The target is a DUF302 domain-containing protein from Spirosoma. Its binding site combines a stretch of strands, where hydrophobic side chains lie beside a few charged ones, with neighboring loops that are largely hydrophobic.

Target sequence: METQNLWPEFTIDKTKSPKAILKEQAGYLMKKTNNVLSAEVETVQAGNEQIIQHFYIVAPAINNYRYMLFSVRHKIIGYYPVTVVSGIEIFNEEDGDSFTLGIPMEAKNEEEFIKSLSTVFNDPDNTRIISSLLSQSLAE

The starting design is a helical minibinder of 65 residues: MTFNERLLEYARGLLARDPGISRRRRARHILLYALRYIEEPFIASLVAYDVLKALEAEERRASGQ

Predicted complex (target, then binder):
């Protein structure tokens, strides 16, 4: 004799999750690049009831090259505040060697999160990378 | 001792040696230390950010006396 089902009925949270927003932006990238590039959202556990979402640009024409453009960290319940990580500020006082990772941005709500994503997408360093991946993909 | 506690201790030492260091330069040094041990750059950045915030909280408590 099996034990009865002890689970309650569940309702779906209608608040749009950060991942849902990111997946919409992934779809828009595919449209804007005429499907030459795609994007992937990879979910990773961060512990302490937090989730990290990695956002990759993917170039199928160059052996599915995956470039991690930015990441976000958010709570599993309530989502906000969301922490957005993209470039780091370059230190270039002495040798001209550089790499870019910025100080994370905090978004207290969906509006601030969307603004943070716009900042990432319009960053000249990021647009240069995407343009380069497009150019390389089209040469294949 | 956890890695975050070790990184915070490093950050405290950094501030003691250079009390006038800017927030951006603190963040950069903490991040570069974290990158020696954490392979994923954005994960290292989140950890360094958490440590930077912890350091700032300590400074507020110390100056609030």
């Amino acid at each position: 004799m099996e034990t009865q089902n002890l689970w309650p009925e569940f309702t779906i949270d209608k608040t749009k999750s950060p991942k849902a927003i990111l997946k919409e932006q992934a779809g828009y990238l595919m449209k804007k690049t005429n499907n030459v590039l795609s994007a992937e959202v990879e979910t990773v556990q961060a512990g302490n009831e937090q989730i990290i979402q990695h956002f990759y640009i993917v170039a199928p024409a160059i052996n599915n090259y995956r470039y991690m453009l930015f990441s976000v960290r958010h709570k599993i319940i309530g989502y906000y505040p969301v922490t957005v990580v993209s470039g780091i500020e370059i230190f270039n006082e002495e040798d001209g060697d550089s790499f870019t990772l910025g100080i994370p941005m905090e978004a207290k709500n969906e509006e601030e999160f969307i603004k943070s994503l716009s900042t990432v997408f319009n960053d000249p360093d990021n647009t240069r990378i995407i343009s380069s991946l497009l150019s390389q993909s089209l040469a294949e | 001792m956890t890695f975050n506690e070790r990184l915070l201790e490093y950050a405290r030492g950094l501030l003691a040696r250079d009390p006038g260091i800017s927030r951006r330069r603190r963040a950069r040094h903490i991040l570069l230390y974290a990158l020696r041990y954490i392979e994923e750059p954005f994960i290292a950045s989140l950890v360094a950010y958490d440590v930077l915030k912890a350091l700032e909280a300590e400074e507020r408590r110390a100056s609030g006396q």

All structures and outcomes here are computed rather than measured, so read every effect on binding as a prediction.

At the start, the binder's helix 3 lays F42, I43, L46 and Y49 along the strands, while its D50 and K53 form salt bridges with target R73 and E106, respectively. Helix 2 meets the target's loops through R28, L31 and L32. Each mutant is made from the running best and compared with it, and changes always refer to binder residues.

## Mutant 1: positions 28 and 53

R28V+K53E has far lower predicted affinity than the starting design, which remains the running best. The model cannot place this mutant reliably. Originally, binder R28 lies against target F91 and binder K53 pairs with target E106. Valine has less reach, and glutamate would turn the salt bridge into a repulsion, so either change could be responsible.

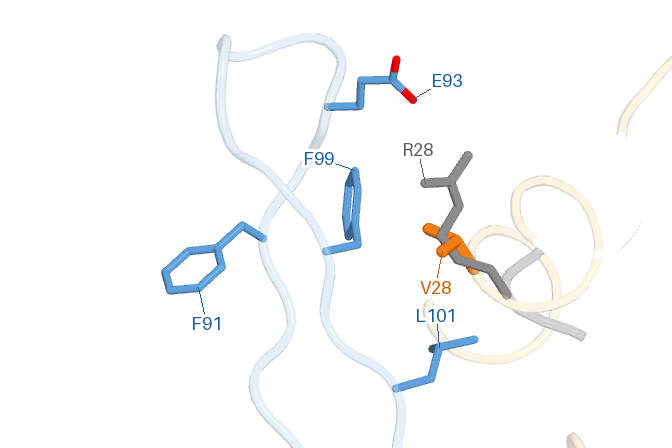
R28V near target F91, E93, F99 and L101, with the old side chain gray, the new one orange and target residues blue. Here and below, any dashes link polar atoms that lie close in one sampled model; some don't hold up in repeat predictions, and the text doesn't count them.

## Mutant 2: positions 28 and 46

With R28K+L46F, computed binding goes up, and both changes enter the running best. On helix 3, F46 keeps leucine's contacts with target I52, R73, T83 and V85 and adds S71 and V72. Binder S45 also settles against target V85. K28 gives up target F91 and only grazes E93 and L101. Fuller coverage of the strands by the ring is a plausible explanation, though the changes are not tested apart.

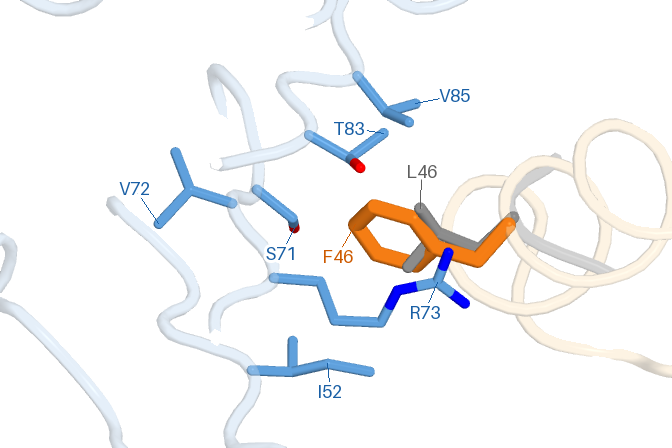
L46F among target I52, S71, V72, R73, T83 and V85.

## Mutant 3: positions 24, 41 and 42

R24W+P41L+F42N is far less likely to bind, by the model, and yields no dependable complex. Binder R24 and P41 hardly meet the target in the running best, whereas F42 nestles among target M68 to S71, V85, S86 and I88. Replacing that ring with a small polar amide is probably the main cost.

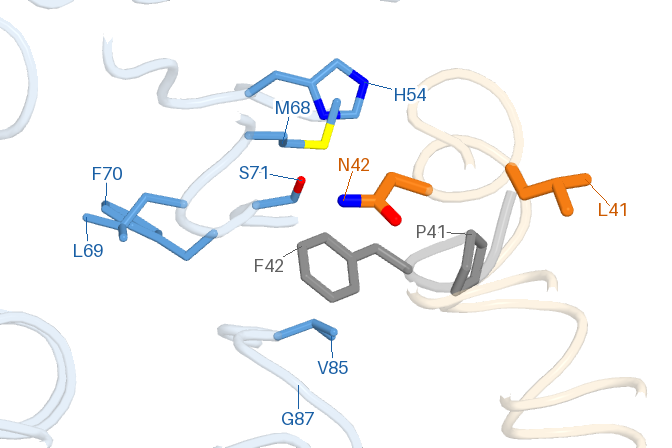
F42N and P41L beside target H54, M68, L69, F70, S71 and V85.

## Mutant 4: positions 24, 25 and 40

R24N+R25K+E40L leaves predicted affinity about the same, so the running best stays. On helix 2, N24 brushes target L101 and I103 as arginine does, and position 25 still has no steady partner. In the binder's loop, L40 takes over glutamate's contact with target M68. Similar contacts fit the similar result.

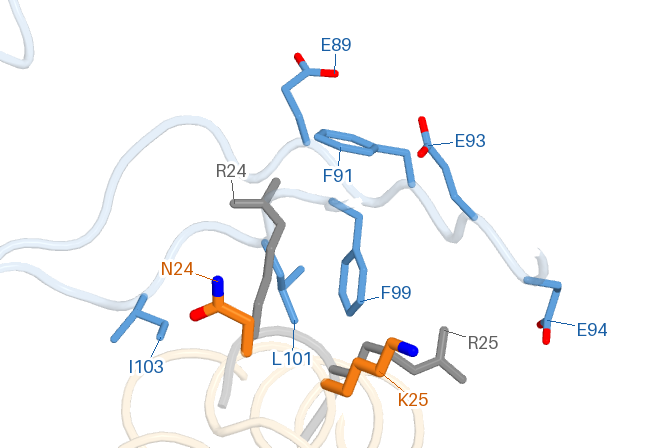
R24N and R25K with target F91, E93, F99, L101 and I103.

## Mutant 5: positions 24, 27 and 42

By the score, R24S+A27R+F42W is inferior to the running best. S24 loses a faint contact. R27 trades target I103 for L101, P104 and a hydrogen bond to the G102 backbone. W42 adds target H54 and G87 but loses L69, and binder Y49 stops packing against target E106. The bulkier side chains may shift the binder enough to outweigh their new contacts.

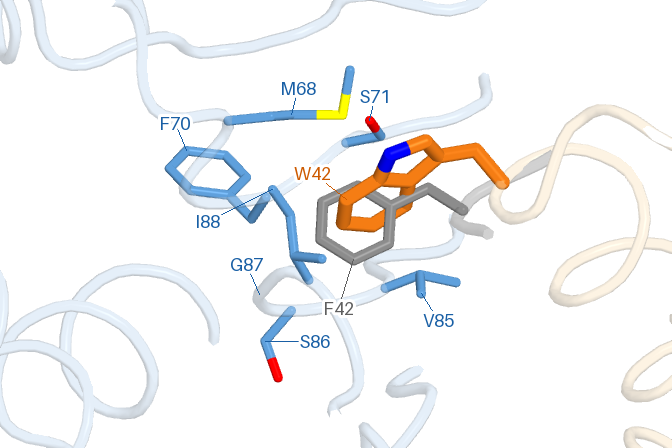
F42W among target M68, F70, S71 and V85 to I88.

## Mutant 6: positions 25, 31 and 46

Computed binding goes down sharply for R25L+L31Y+F46R, and no convincing bound arrangement emerges. Arginine at 46 would replace a well-packed ring with a positive charge beside target R73. Tyrosine at 31 may also crowd target L101, which the leucine rests against. Position 25 has no lasting contact to lose.

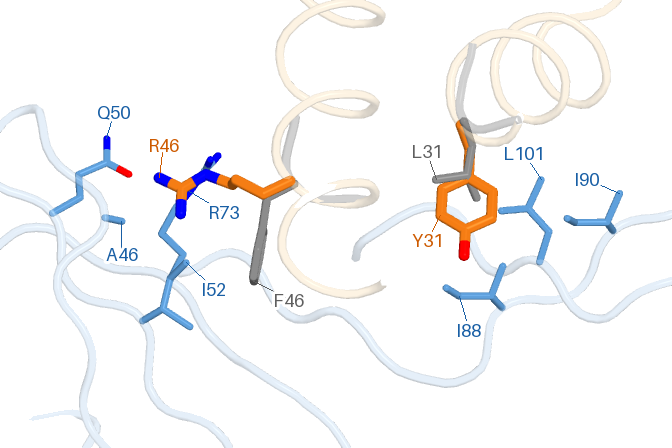
F46R and L31Y laid onto the earlier design's pose, near target I52, R73, I88 and L101.

## Mutant 7: positions 27, 46 and 49

A27I+F46Y+Y49F has lower predicted affinity and is set aside. Position 27 shifts from target I103 to P104, while binder R24 picks up I103. Y46 gains hydrogen bonds to target S71, V72 and R73, but F49 lacks the hydroxyl that bonds to target E106, and binder F42 loses target L69 and S86. The new bonds may not repay these losses and the cost of burying a polar group.

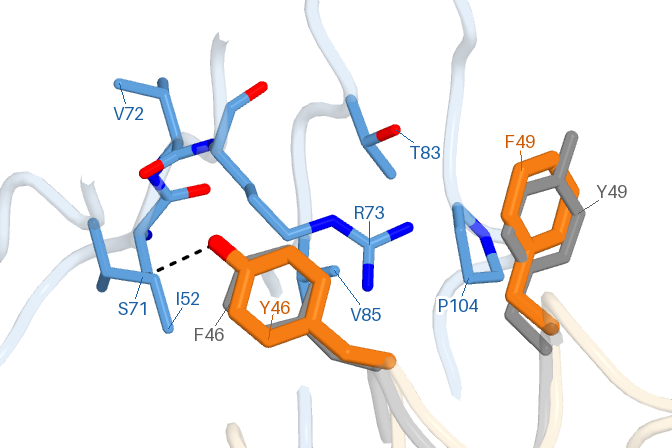
F46Y and Y49F with target S71, V72, R73, T83 and P104.

## Mutant 8: positions 28 and 49

K28M+Y49I is far inferior by the score. Position 28 makes only glancing contact before and after. I49 keeps target P104 but loses T83 and E106, including the hydrogen bond. Binder K53 moves away from the like charge of target R73, evidently without compensating. A short, branched side chain seems unable to span the surface that tyrosine covers.

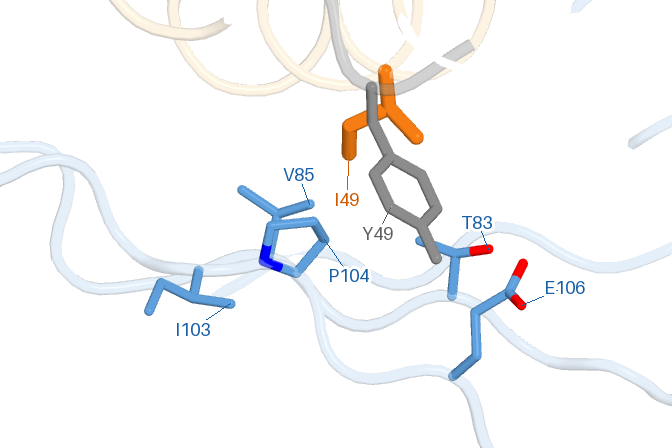
Y49I beside target T83, V85, I103, P104 and E106.

## Mutant 9: positions 23 and 49

The model rates R23W+Y49R much less likely to bind and finds no trustworthy placement for it. Binder R23 only skims target I103 in the running best, so suspicion falls mainly on position 49. Arginine could in principle pair with target E106, but its flexible chain may be a poor substitute for a ring against target T83 and P104.

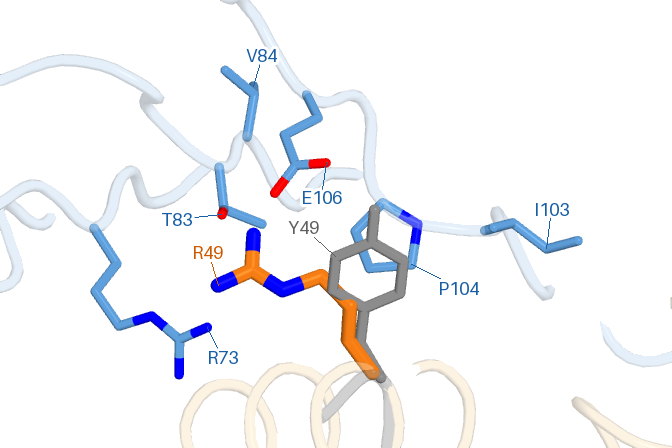
Y49R laid onto the earlier design's pose, near target R73, T83, P104 and E106.

## Mutant 10: positions 23, 43 and 49

Predicted affinity is far lower for R23M+I43L+Y49K, whose position on the target is left uncertain. Binder R23 and I43 are marginal in the running best, the latter just reaching target I52 and H54. Losing Y49 is again the likeliest cause, suggesting that a charge complementary to target E106 is not enough.

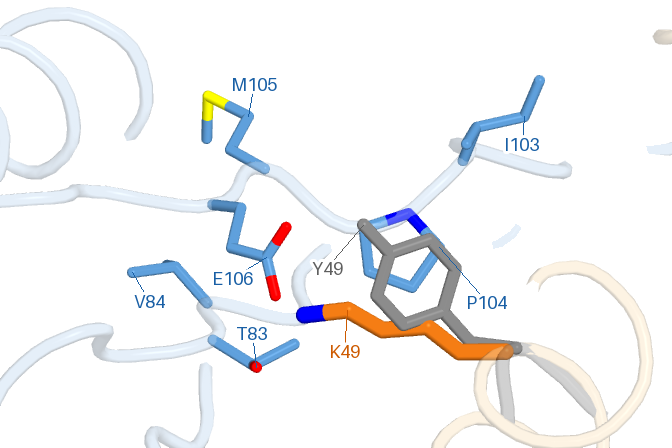
Y49K laid onto the earlier design's pose, near target T83, I103, P104 and E106.

## Mutant 11: positions 27 and 42

A27F+F42Y is superior by the score and becomes the running best. Where alanine meets only target I103, F27 extends along the loop from L101 to P104, and binder R23 now rests on target I103. Y42 retains much of phenylalanine's packing and adds hydrogen bonds to the backbone of target M68 and L69. Both changes could help, one by covering a hydrophobic loop and the other by satisfying polar backbone groups.

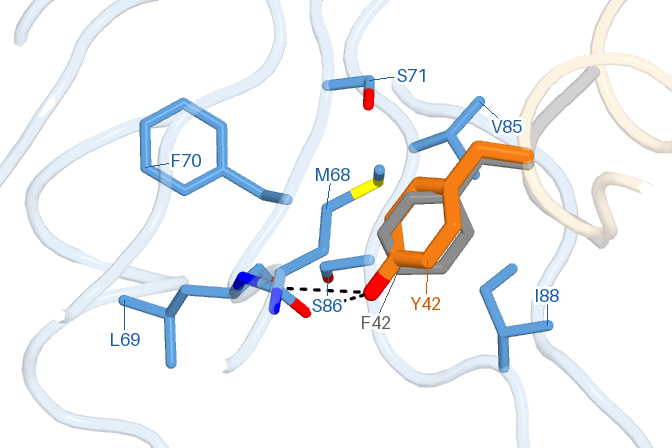
F42Y among target M68, L69, F70, S71, V85 and I88.

## Mutant 12: positions 40 and 45

Computed binding holds roughly steady with E40Q+S45A, and the running best is unchanged. Loop residue 40 goes from grazing target H54 to lying against M68. On helix 3, A45 meets target V85 just as serine does. Removing a charge and a hydroxyl here appears to have little net effect.

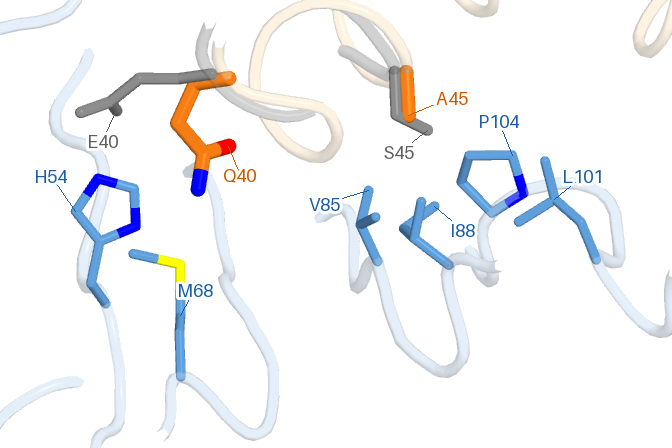
S45A and E40Q near target H54, M68 and V85.

## Mutant 13: positions 40, 45 and 55

E40Q+S45A+L55N has higher predicted affinity, and all three changes carry forward. Q40 and A45 again touch target M68 and V85, respectively. The only difference from the previous mutant is L55N, on helix 3, yet neither leucine nor asparagine there has a steady target partner. The contacts do not explain the gain.

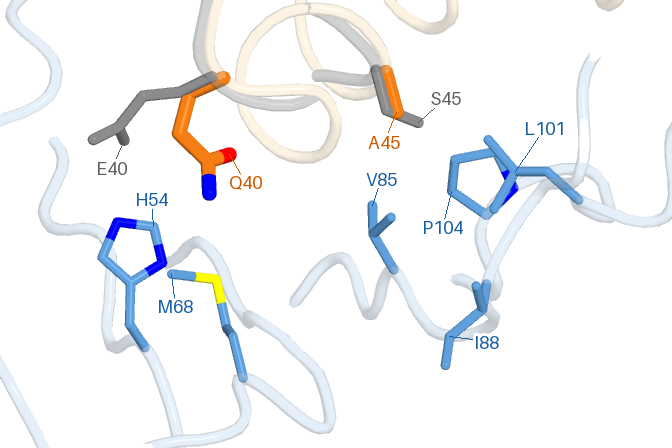
S45A and E40Q with target H54, M68, V85, I88, L101 and P104.

## Mutant 14: positions 41 and 49

P41R+Y49R sends computed binding far down. R49 forms a salt bridge with target E106 and a hydrogen bond to the P104 backbone, but loses T83 and I103. R41 scarcely reaches target M68, and binder Q40 loses its contact there. The polar links seem not to replace tyrosine's packing, although removing proline from the start of helix 3 may also matter.

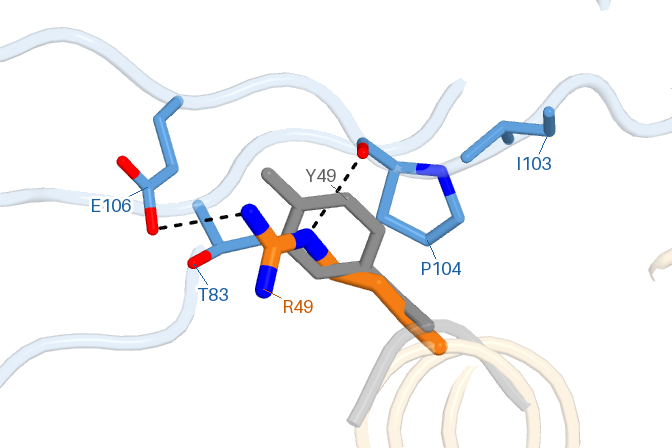
Y49R beside target T83, I103, P104 and E106.

## Mutant 15: positions 28 and 52

K28E+L52Y is less likely to bind, by the model, and is not kept. Position 28 switches from target F99 to F91. Binder Y52 reaches target I103, which leucine does not, but binder R23 loses that same partner. The tyrosine may merely exchange one contact for another, while glutamate may be unwelcome near the target's acidic loop.

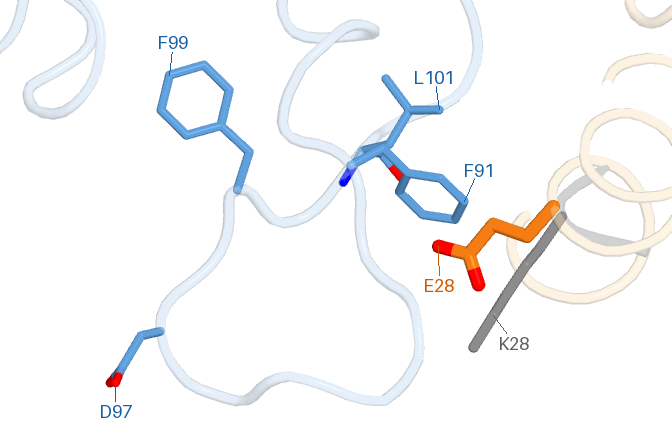
K28E near target F91, D97, F99 and L101.

## Mutant 16: positions 46 and 52

F46A+L52P is far inferior by the score, with no reliable complex. Alanine removes the ring that covers target I52, S71 to R73, T83 and V85. Binder L52 has no steady target contact, but proline there could break helix 3. Lost packing and a damaged helix cannot be told apart here.

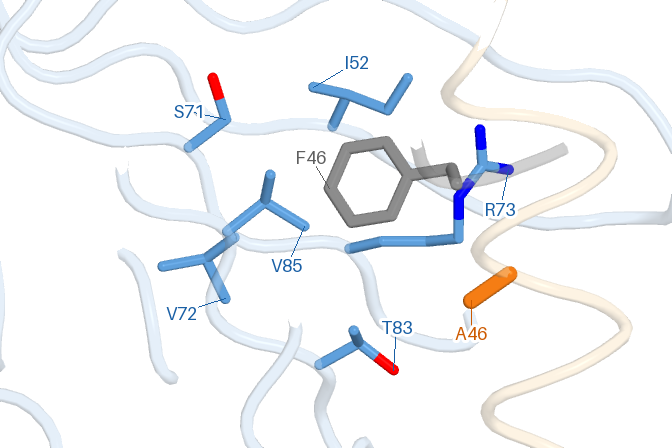
F46A among target I52, S71, V72, R73, T83 and V85.

## The final design

The overall best is mutant 13, which carries A27F+R28K+E40Q+F42Y+S45A+L46F+L55N relative to the start. Its predicted affinity is far higher than the starting design's, and its interface is modelled with confidence.

Final sequence: MTFNERLLEYARGLLARDPGISRRRRFKHILLYALRYIEQPYIAAFVAYDVLKANEAEERRASGQ

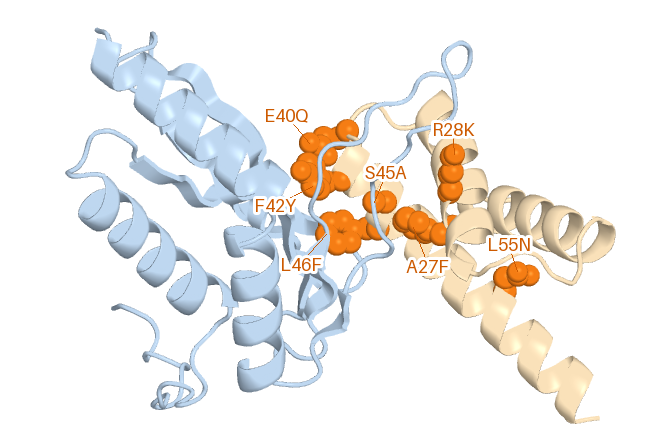
The whole final complex, with the target pale blue, the binder pale orange and side chains that differ from the start as orange spheres.

## What this target wants

The predictions favor three aromatic residues along binder helix 3. Y42 packs between target M68 and V85 while hydrogen bonding to the backbone, F46 covers the strands around target I52 and V72, and Y49 lies on target T83, I103 and P104 while bonding to E106. Beside them, binder D50 and K53 keep their salt bridges to target R73 and E106, and a small residue at 45 fits against target V85.

On helix 2, the favored design covers the target's hydrophobic loops, with F27 on target G102 to P104, and L31 and L32 on target F91, F99 and L101. Binder positions 24, 25 and 40 appear more tolerant.

The predictions argue against losing the ring at 42, 46 or 49, even for a complementary charge. Tryptophan at 42, tyrosine at 46, phenylalanine at 49, glutamate at 28 or 53 and proline at 52 also appear only in poorer mutants. Because the changes come in groups, these single-position preferences remain inferences.